The binder covered one side of the double-stranded RNA-binding domain (DRBM) of Ribonuclease 3 from Rickettsia africae. This surface consisted of an exposed strand edge, the loops around it and parts of the neighbouring helices, with hydrophobic side chains set among charged ones. The structures were computed, not measured, and every effect reported here rests on a prediction of the interface.

Target: DPKTALQEWAQASDHHLPIYRLIKREGASHSSTFTVLVKVKDYEQTGTGHAIKEAEKNAARSLLHRLKN

Starting 94-residue minibinder: SELLENFNITAEEVNIDESELPEGMVSIIGPEDDDDPDTLPAFIQRGKTLSVFILYSDGTAIELTVPNLTKKLSDEEIAEKGYRVIKQYYEEQQ

Co-folded model of the target and the binder:
């Protein structure tokens, strides 16, 4: 799970937890698209999804890919 | 001091789902408990009040409110307090 992996990475380095913020919601209530920003230390990334947890996972996955490089 | 903080929690059942959450809501993964796919915790400070939502997948939710915050909290502080409010609430349900 990318959210769990990002949390483990953050705690291993400096004890800061990843923080997720809902920054945008679009569409009707039954067909919403959510954009979430994840921040840890000085890193941040957005992700989108049709549920907040999906957007969070996508944001975390994208940030992890950047941190591995 | 924050580790021993005892919150004055008011709990209210509400009908709200994730499409109705205000922009700016904050969340974190706590230790294992917040990775539950059947719930979504979300936190926001409104003035001197911290609102903590526990949303369930069936469209029901509980709003926990804590009054009398003394300062504007950072996102990190909101997330930390929100998690501790949830833990206290569940302990009180025992």
């Amino acid at each position: 799970d990318p959210k769990t992996a990002l949390q483990e990475w953050a705690q291993a380095s400096d004890h800061h937890l990843p923080i997720y913020r809902l920054i945008k919601r679009e569409g009707a209530s039954h067909s919403s698209t959510f954009t979430v920003l994840v921040k840890v230390k000085d890193y941040e990334q957005t992700g989108t999804g049709h549920a907040i947890k999906e957007a969070e996972k996508n944001a975390a996955r994208s940030l992890l890919h950047r941190l591995k490089n | 001091s924050e580790l021993l903080e005892n919150f004055n929690i008011t709990a209210e059942e509400v009908n709200i789902d994730e499409s109705e959450l205000p922009e700016g809501m904050v969340s974190i993964i706590g230790p294992e408990d917040d990775d539950d796919p059947d719930t979504l915790p979300a936190f926001i400070q409104r003035g001197k009040t911290l609102s903590v939502f526990i949303l369930y997948s069936d469209g029901t939710a509980i709003e926990l409110t804590v009054p009398n915050l003394t300062k504007k909290l950072s996102d990190e502080e909101i997330a930390e307090k929100g998690y501790r409010v949830i833990k206290q609430y569940y302990e009180e349900q025992q």

## E18D and G24Q

Binder E18, in a loop, lay against target F34, A51 and I52 and hydrogen-bonded to the I52 backbone. Binder G24, in a strand, paired with the backbone of target L22. Swapping in E18D and G24Q gave a weaker predicted binder. The mutant could not be placed reliably, so neither the shorter acid nor the loss of glycine could be singled out. The starting design stayed.

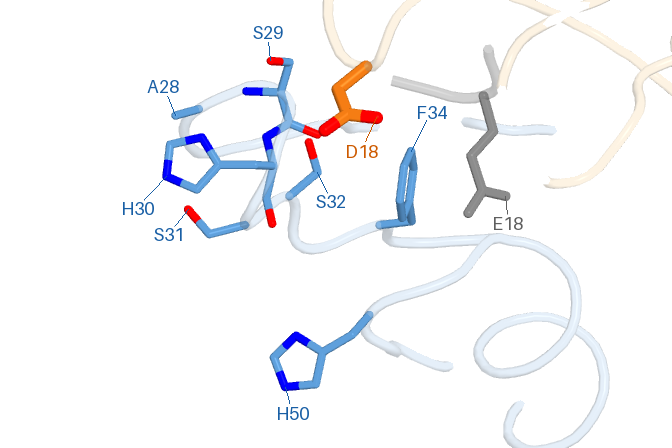
E18D laid onto the earlier design's pose near target S29, H30, F34 and H50, with the old side chain gray, the new one orange and target residues blue. The close-ups each come from a single predicted structure, whose polar contacts are dashed; a bond that most other predictions lack is treated as absent in the text.

## S27R and E76G

Binder S27 paired with the backbone of target Y20 and hydrogen-bonded to target E56, while E76, in a binder helix, rested on target I19. Together, S27R and E76G were predicted to enhance affinity, and both were carried forward.

R27 kept the strand pairing and formed a salt bridge with E56, despite the nearby positive charges of target K3 and K53. G76 hardly reached I19, and binder M25 settled against target L22 and I52. The salt bridge was a plausible source of the gain, though this mutant did not isolate it.

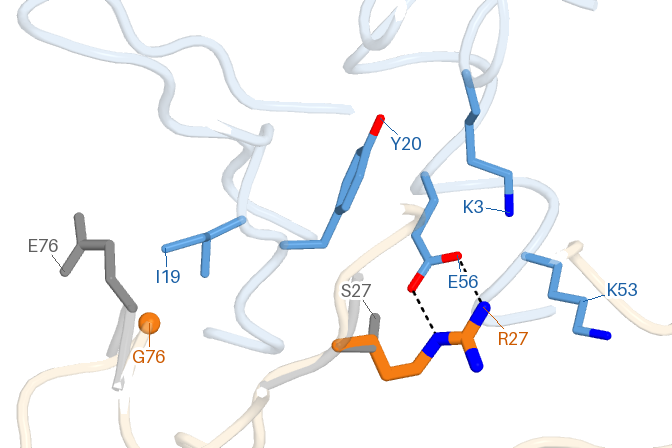
S27R and E76G with target K3, I19, Y20, K53 and E56.

## R27K and D75R

Binder R27 formed a salt bridge with target E56, and D75, in the binder helix, formed one with target R21. For R27K with D75R, the predicted effect was strongly unfavorable. No dependable pose emerged. Lysine has less reach and fewer hydrogen-bond donors than arginine, and R75 would face a like charge, so either change could have been responsible.

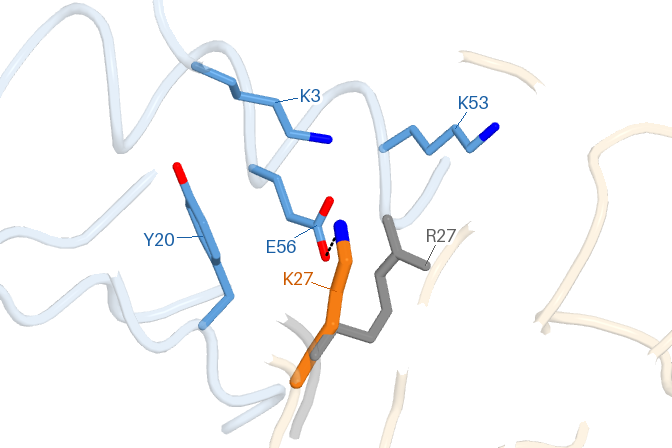
R27K with target K3, Y20, K53 and E56.

## P22M and P37D

These binder loop prolines only grazed the target, P22 at L22 and R25 and P37 at K53. Set against the best design so far, the P22M and P37D mutant had inferior predicted binding.

The new residues also made little contact. Binder L21 lost its backbone hydrogen bond to target R25, and binder M25 came away from target L22 and I52, although binder I29 regained a contact with target Q7. One or both prolines may have held the loops in shape.

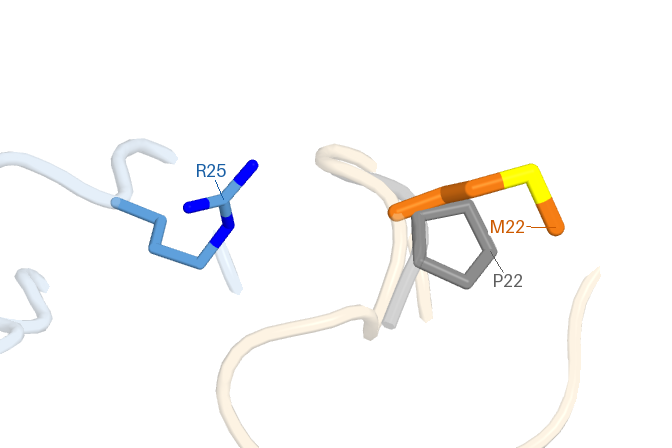
P22M beside target R25.

## S19D and I29P

Both positions lay in binder loops. S19 touched target S29 and hydrogen-bonded through its backbone to target R25, while I29 leaned on target Y20. With S19D and I29P, the binder was predicted to hold the target more tightly, and this became the best design so far.

D19 kept the R25 bond and took over from binder E18, packing against target F34 and A51 and hydrogen-bonding to the target I52 backbone. E18 moved to target K53, near the like charge of E56. P29 only brushed target Q7 and P18. Aspartate is well suited to accepting a bond from a backbone amide, which may have helped.

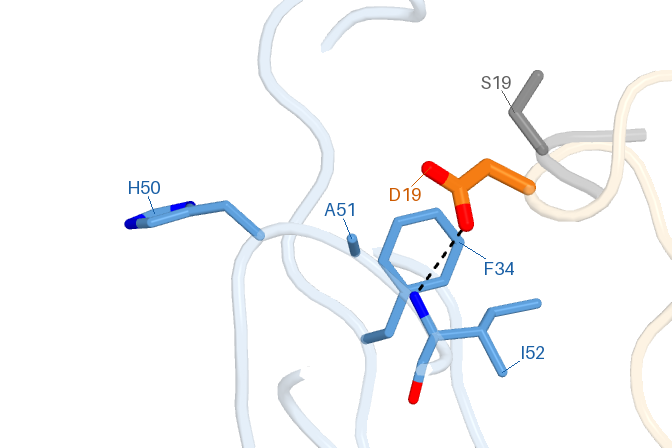
S19D with target F34, H50, A51 and I52, the old binder laid onto the new pose.

## L21W and D75E

Binder L21 hydrogen-bonded through its backbone to target R25, and binder D75 paired with target R21. When L21W and D75E were introduced, predicted binding was greatly weakened. The complex was too uncertain to interpret. The bulky tryptophan may have disturbed the loop, or the longer acid may have fitted poorly.

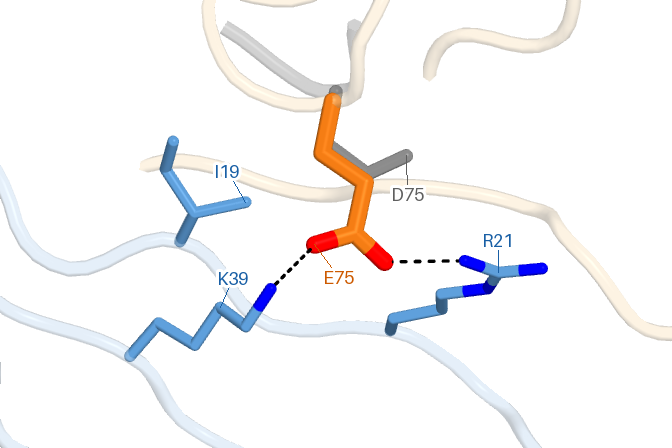
D75E with target I19, R21 and K39.

## R27L and P37K

Binder R27 held its salt bridge to target E56, whereas binder P37 had no consistent contact. Putting in R27L and P37K left a weaker predicted binder.

The pose shifted, and L27 nestled among target Y20, R21, L22, V36, I52 and E56, while K37 found no steady partner. Binder E18 returned to target F34, A51 and I52. The added hydrophobic contact apparently did not make up for the salt bridge, though P37K may have contributed.

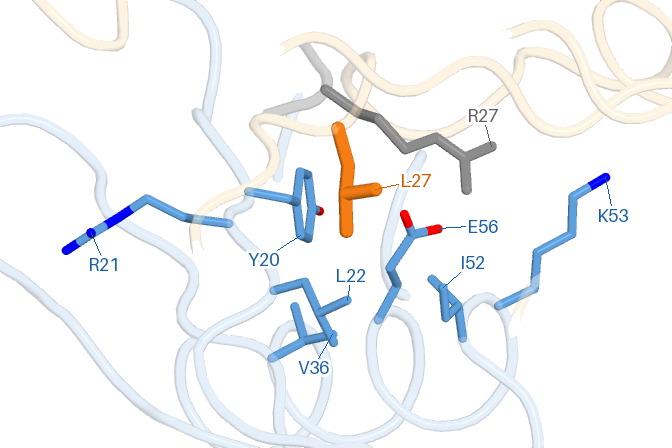
R27L among target Y20, R21, L22, V36, I52, K53 and E56.

## R27S

This change restored the starting serine in place of the binder arginine that reached target E56. R27S was predicted to lower affinity sharply. S27 kept only the backbone pairing with target Y20, binder E18 left target K53, and binder D19 lost target F34. As a lone change, it showed that the arginine mattered, probably through its salt bridge.

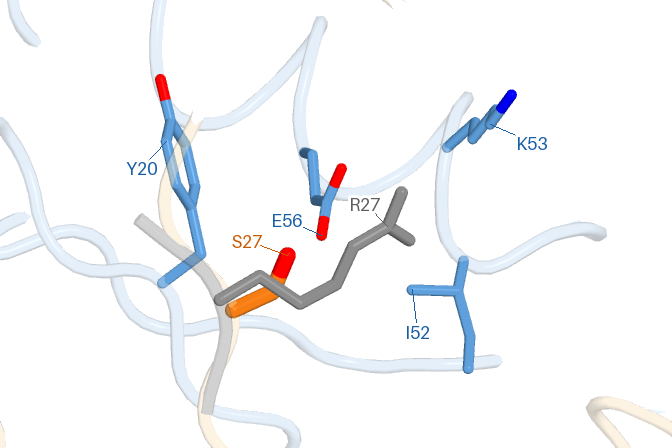
R27S with target Y20, I52, K53 and E56.

## V26I

V26, in the binder's pairing strand, rested against target R21. The computed effect of V26I on binding was favorable, and the change was kept.

I26 touched target I19 as well as R21. Binder D75 also reached I19, binder G24 gained a backbone hydrogen bond to R21, and binder E23 packed against target R25. Isoleucine retains the branching that suits a strand, and its extra carbon probably filled space beside I19.

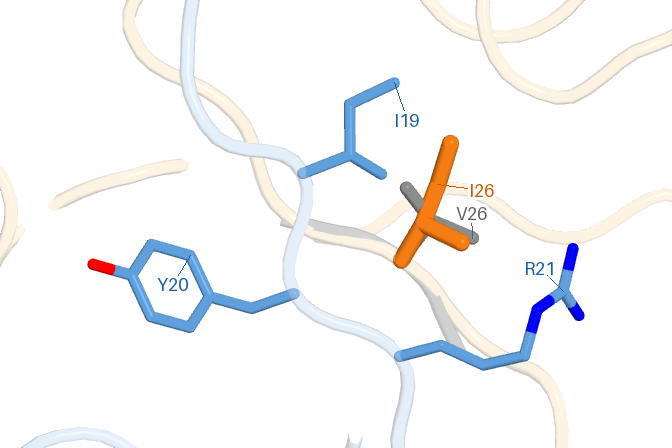
V26I with target I19, Y20 and R21.

## M25F

Binder M25 paired with the backbone of target L22 and laid its side chain on target L22 and I52. Compared with the best design so far, M25F was far inferior in predicted binding. F25 had the same partners, so the contacts did not explain the drop. A rigid ring may have been too bulky for this spot.

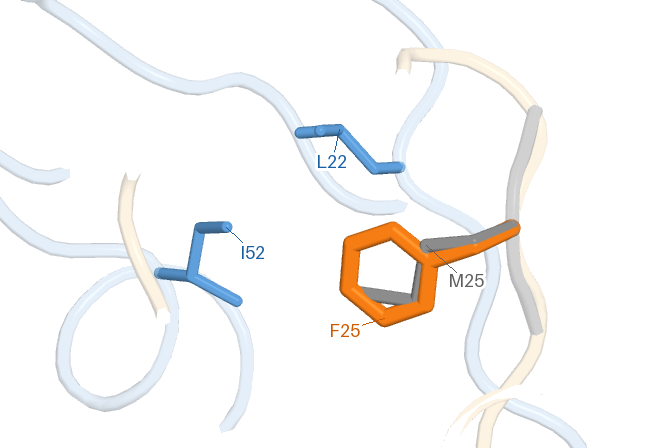
M25F with target L22 and I52.

## I28V and G76E

Binder I28, just past the strand, sat against target I19, which binder G76 scarcely touched. With I28V and G76E, the mutant was predicted to bind much like the best design so far, and neither change was kept. V28 contacted target L17 and I19, and E76 regained I19. This suggested that glycine at 76 had contributed little to the earlier gain.

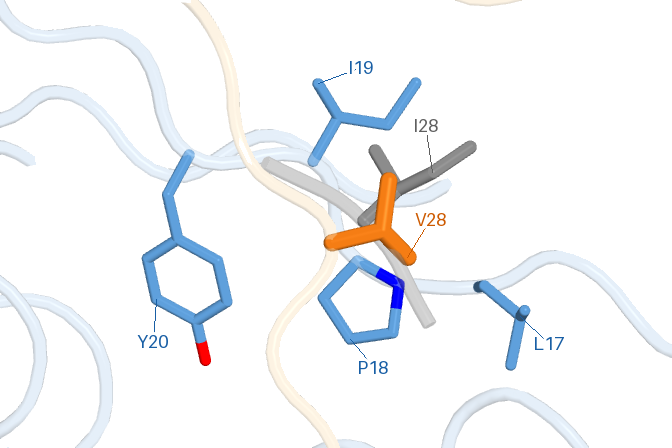
I28V with target L17, P18, I19 and Y20.

## M25A and I28V

Binder M25 covered target L22 and I52, and binder I28 touched target I19. Introducing M25A and I28V left predicted binding essentially unchanged, and the pair was not adopted.

A25 kept the backbone pairing but lost the side-chain contacts, and V28 shifted to target L17. Binder L21 now met target I52, perhaps compensating. Position 25 seemed to tolerate less bulk more readily than more.

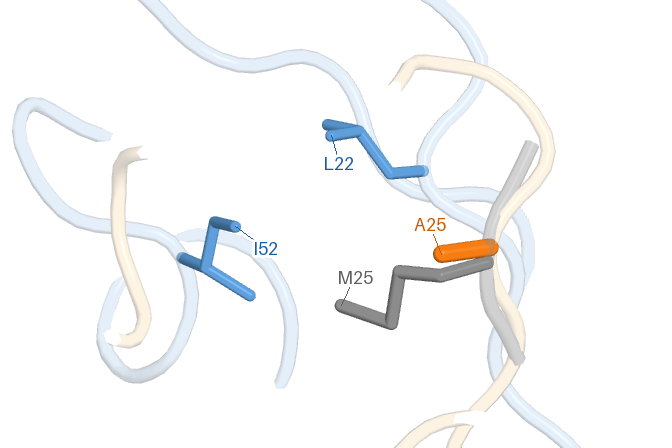
M25A with target L22 and I52.

## M25R and R27T

In the binder strand, M25 faced target L22 and I52, and R27 reached target E56. Swapping in M25R and R27T produced a much weaker predicted binder, with no trustworthy pose. The pair put a large charged residue at a hydrophobic spot and removed the salt-bridge partner, and either could have been enough.

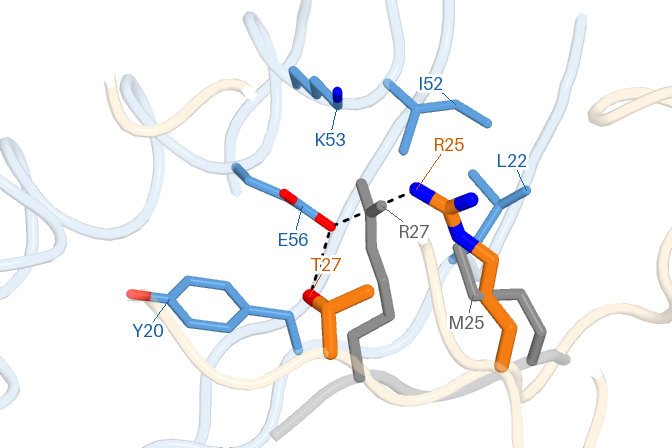
M25R and R27T with target Y20, L22, I52, K53 and E56.

## R27E and P29S

Binder R27 paired with target E56, and binder P29 by now rested against target Q7 and P18. R27E with P29S came out as strongly affinity-lowering in the prediction. The binder's position was unresolved. An acid at 27 would be expected to repel E56, and serine may also have loosened the loop.

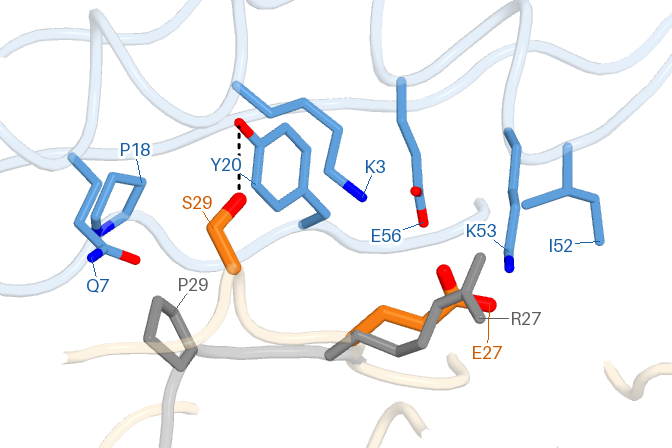
R27E and P29S with target K3, Q7, P18, Y20, I52, K53 and E56.

## I28V and D38N

Binder I28 contacted target I19, while D38, in a binder loop, only skimmed target K53. I28V with D38N had no appreciable predicted effect and was not carried forward. V28 touched target L17 and I19, and N38 made a backbone hydrogen bond to K53 that brought no evident benefit.

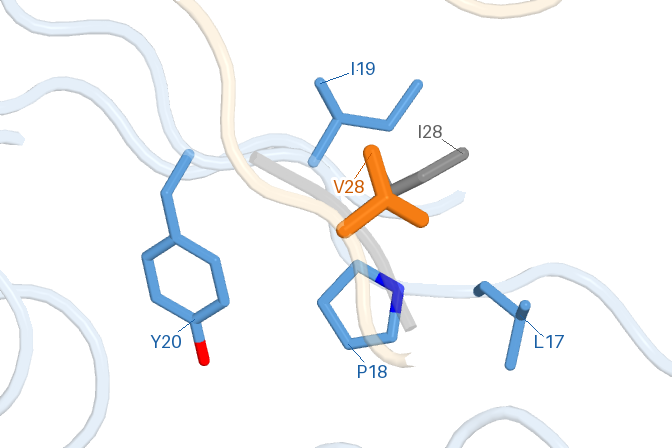
I28V beside target L17, P18, I19 and Y20.

## I28V

Here the shortening of binder I28, which lay on target I19, was the only change. Predicted binding of I28V was practically indistinguishable from that of the best design so far, so isoleucine stayed. V28 again met target L17 and I19. Either branched hydrophobic residue appeared to serve.

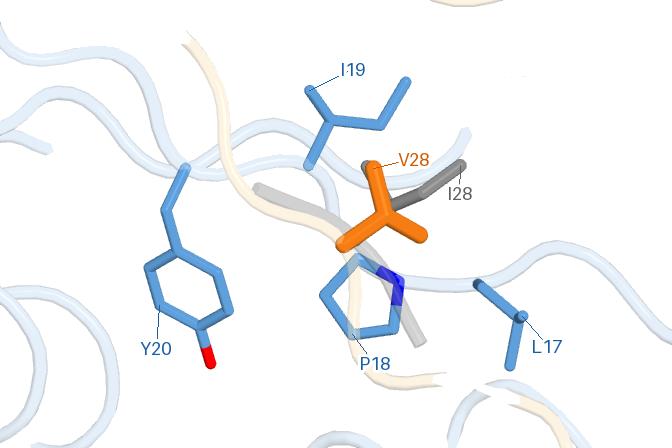
The single change I28V with target L17, P18, I19 and Y20.

## D19S

Binder D19 lay against target F34 and A51 and hydrogen-bonded to target R25 and the I52 backbone. Reverted by D19S, the binder was predicted to hold the target far more loosely.

S19 kept the R25 bond but went back to target S29. Binder E18 returned to F34, A51 and I52, giving up a salt bridge it had formed with target K53. The aspartate probably helped both by filling that site and by freeing E18 for K53.

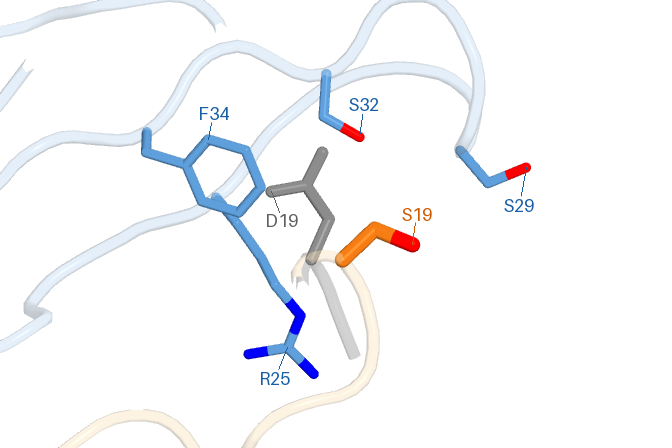
D19S with target R25, S29, S32 and F34, the old binder laid onto the new pose.

## R27S with I26 present

The binder arginine that paired with target E56 was again replaced by serine, now next to I26. R27S greatly weakened predicted binding. S27 did hydrogen-bond to E56, but binder E18 lost its salt bridge to target K53. A neutral hydrogen bond seemed a poor substitute for the charge pair.

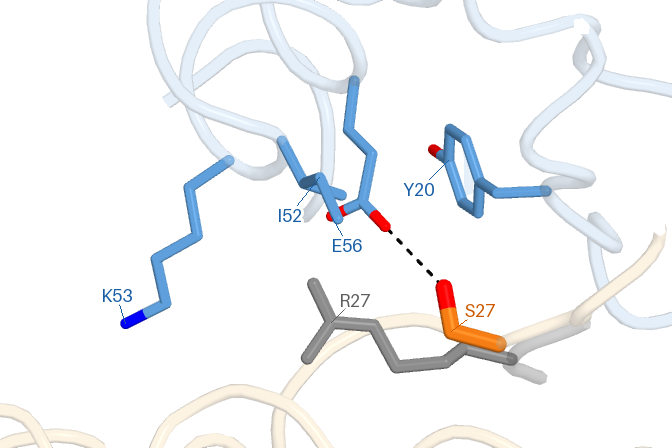
R27S near target Y20, I52, K53 and E56.

## E23K

Binder E23, in the loop before the strand, lay against target K24 and R25 and hydrogen-bonded to the R25 backbone. With E23K swapped in, the binder ended up far weaker in the prediction, and no reliable pose was found. Lysine cannot accept that hydrogen bond with its side chain, and it was probably repelled by the two basic neighbours.

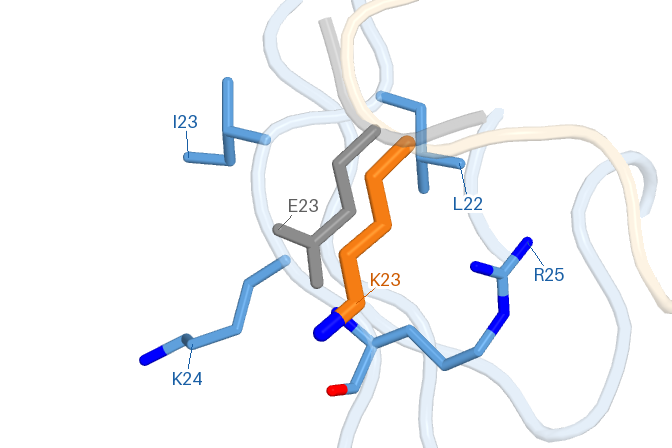
E23K laid onto the earlier design's pose, with target L22, I23, K24 and R25.

## What the predictions favored

The best design overall carried S19D, V26I, S27R, I29P and E76G. It had a confidently modelled interface and was predicted to bind far better than the start.

Final design: SELLENFNITAEEVNIDEDELPEGMIRIPGPEDDDDPDTLPAFIQRGKTLSVFILYSDGTAIELTVPNLTKKLSDGEIAEKGYRVIKQYYEEQQ

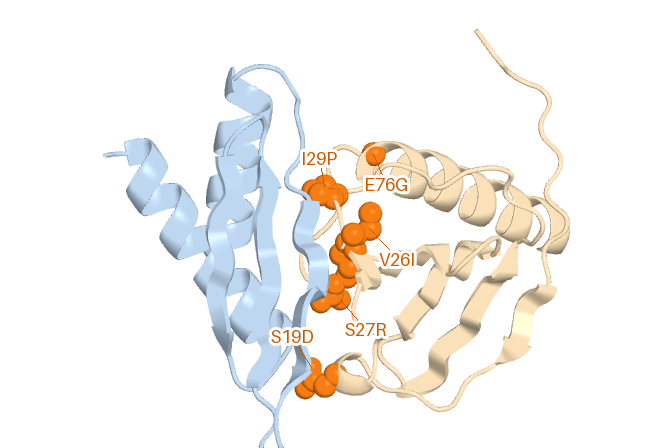
The whole final complex, with the target pale blue, the binder pale orange and the side chains that differ from the start as orange spheres.

The predictions favored a binder strand, positions 24 to 27, paired with the target's edge at Y20 and L22. On that strand they favored arginine at 27 for target E56 and isoleucine at 26 for target I19 and R21. Binder position 25 accepted methionine or alanine, and 28 accepted isoleucine or valine.

Around the strand, the favored binder residues were acidic: D19 at target F34, A51 and the I52 backbone, E18 at target K53, and E23 beside target K24 and R25. Binder D75 paired with target R21, although it was never changed alone.

The clearest things to avoid were serine at binder position 19 or 27, phenylalanine at 25 and lysine at 23. Every other replacement of R27 also lowered predicted binding, as did replacing the binder prolines at 22 and 37, but those changes were only tested in pairs.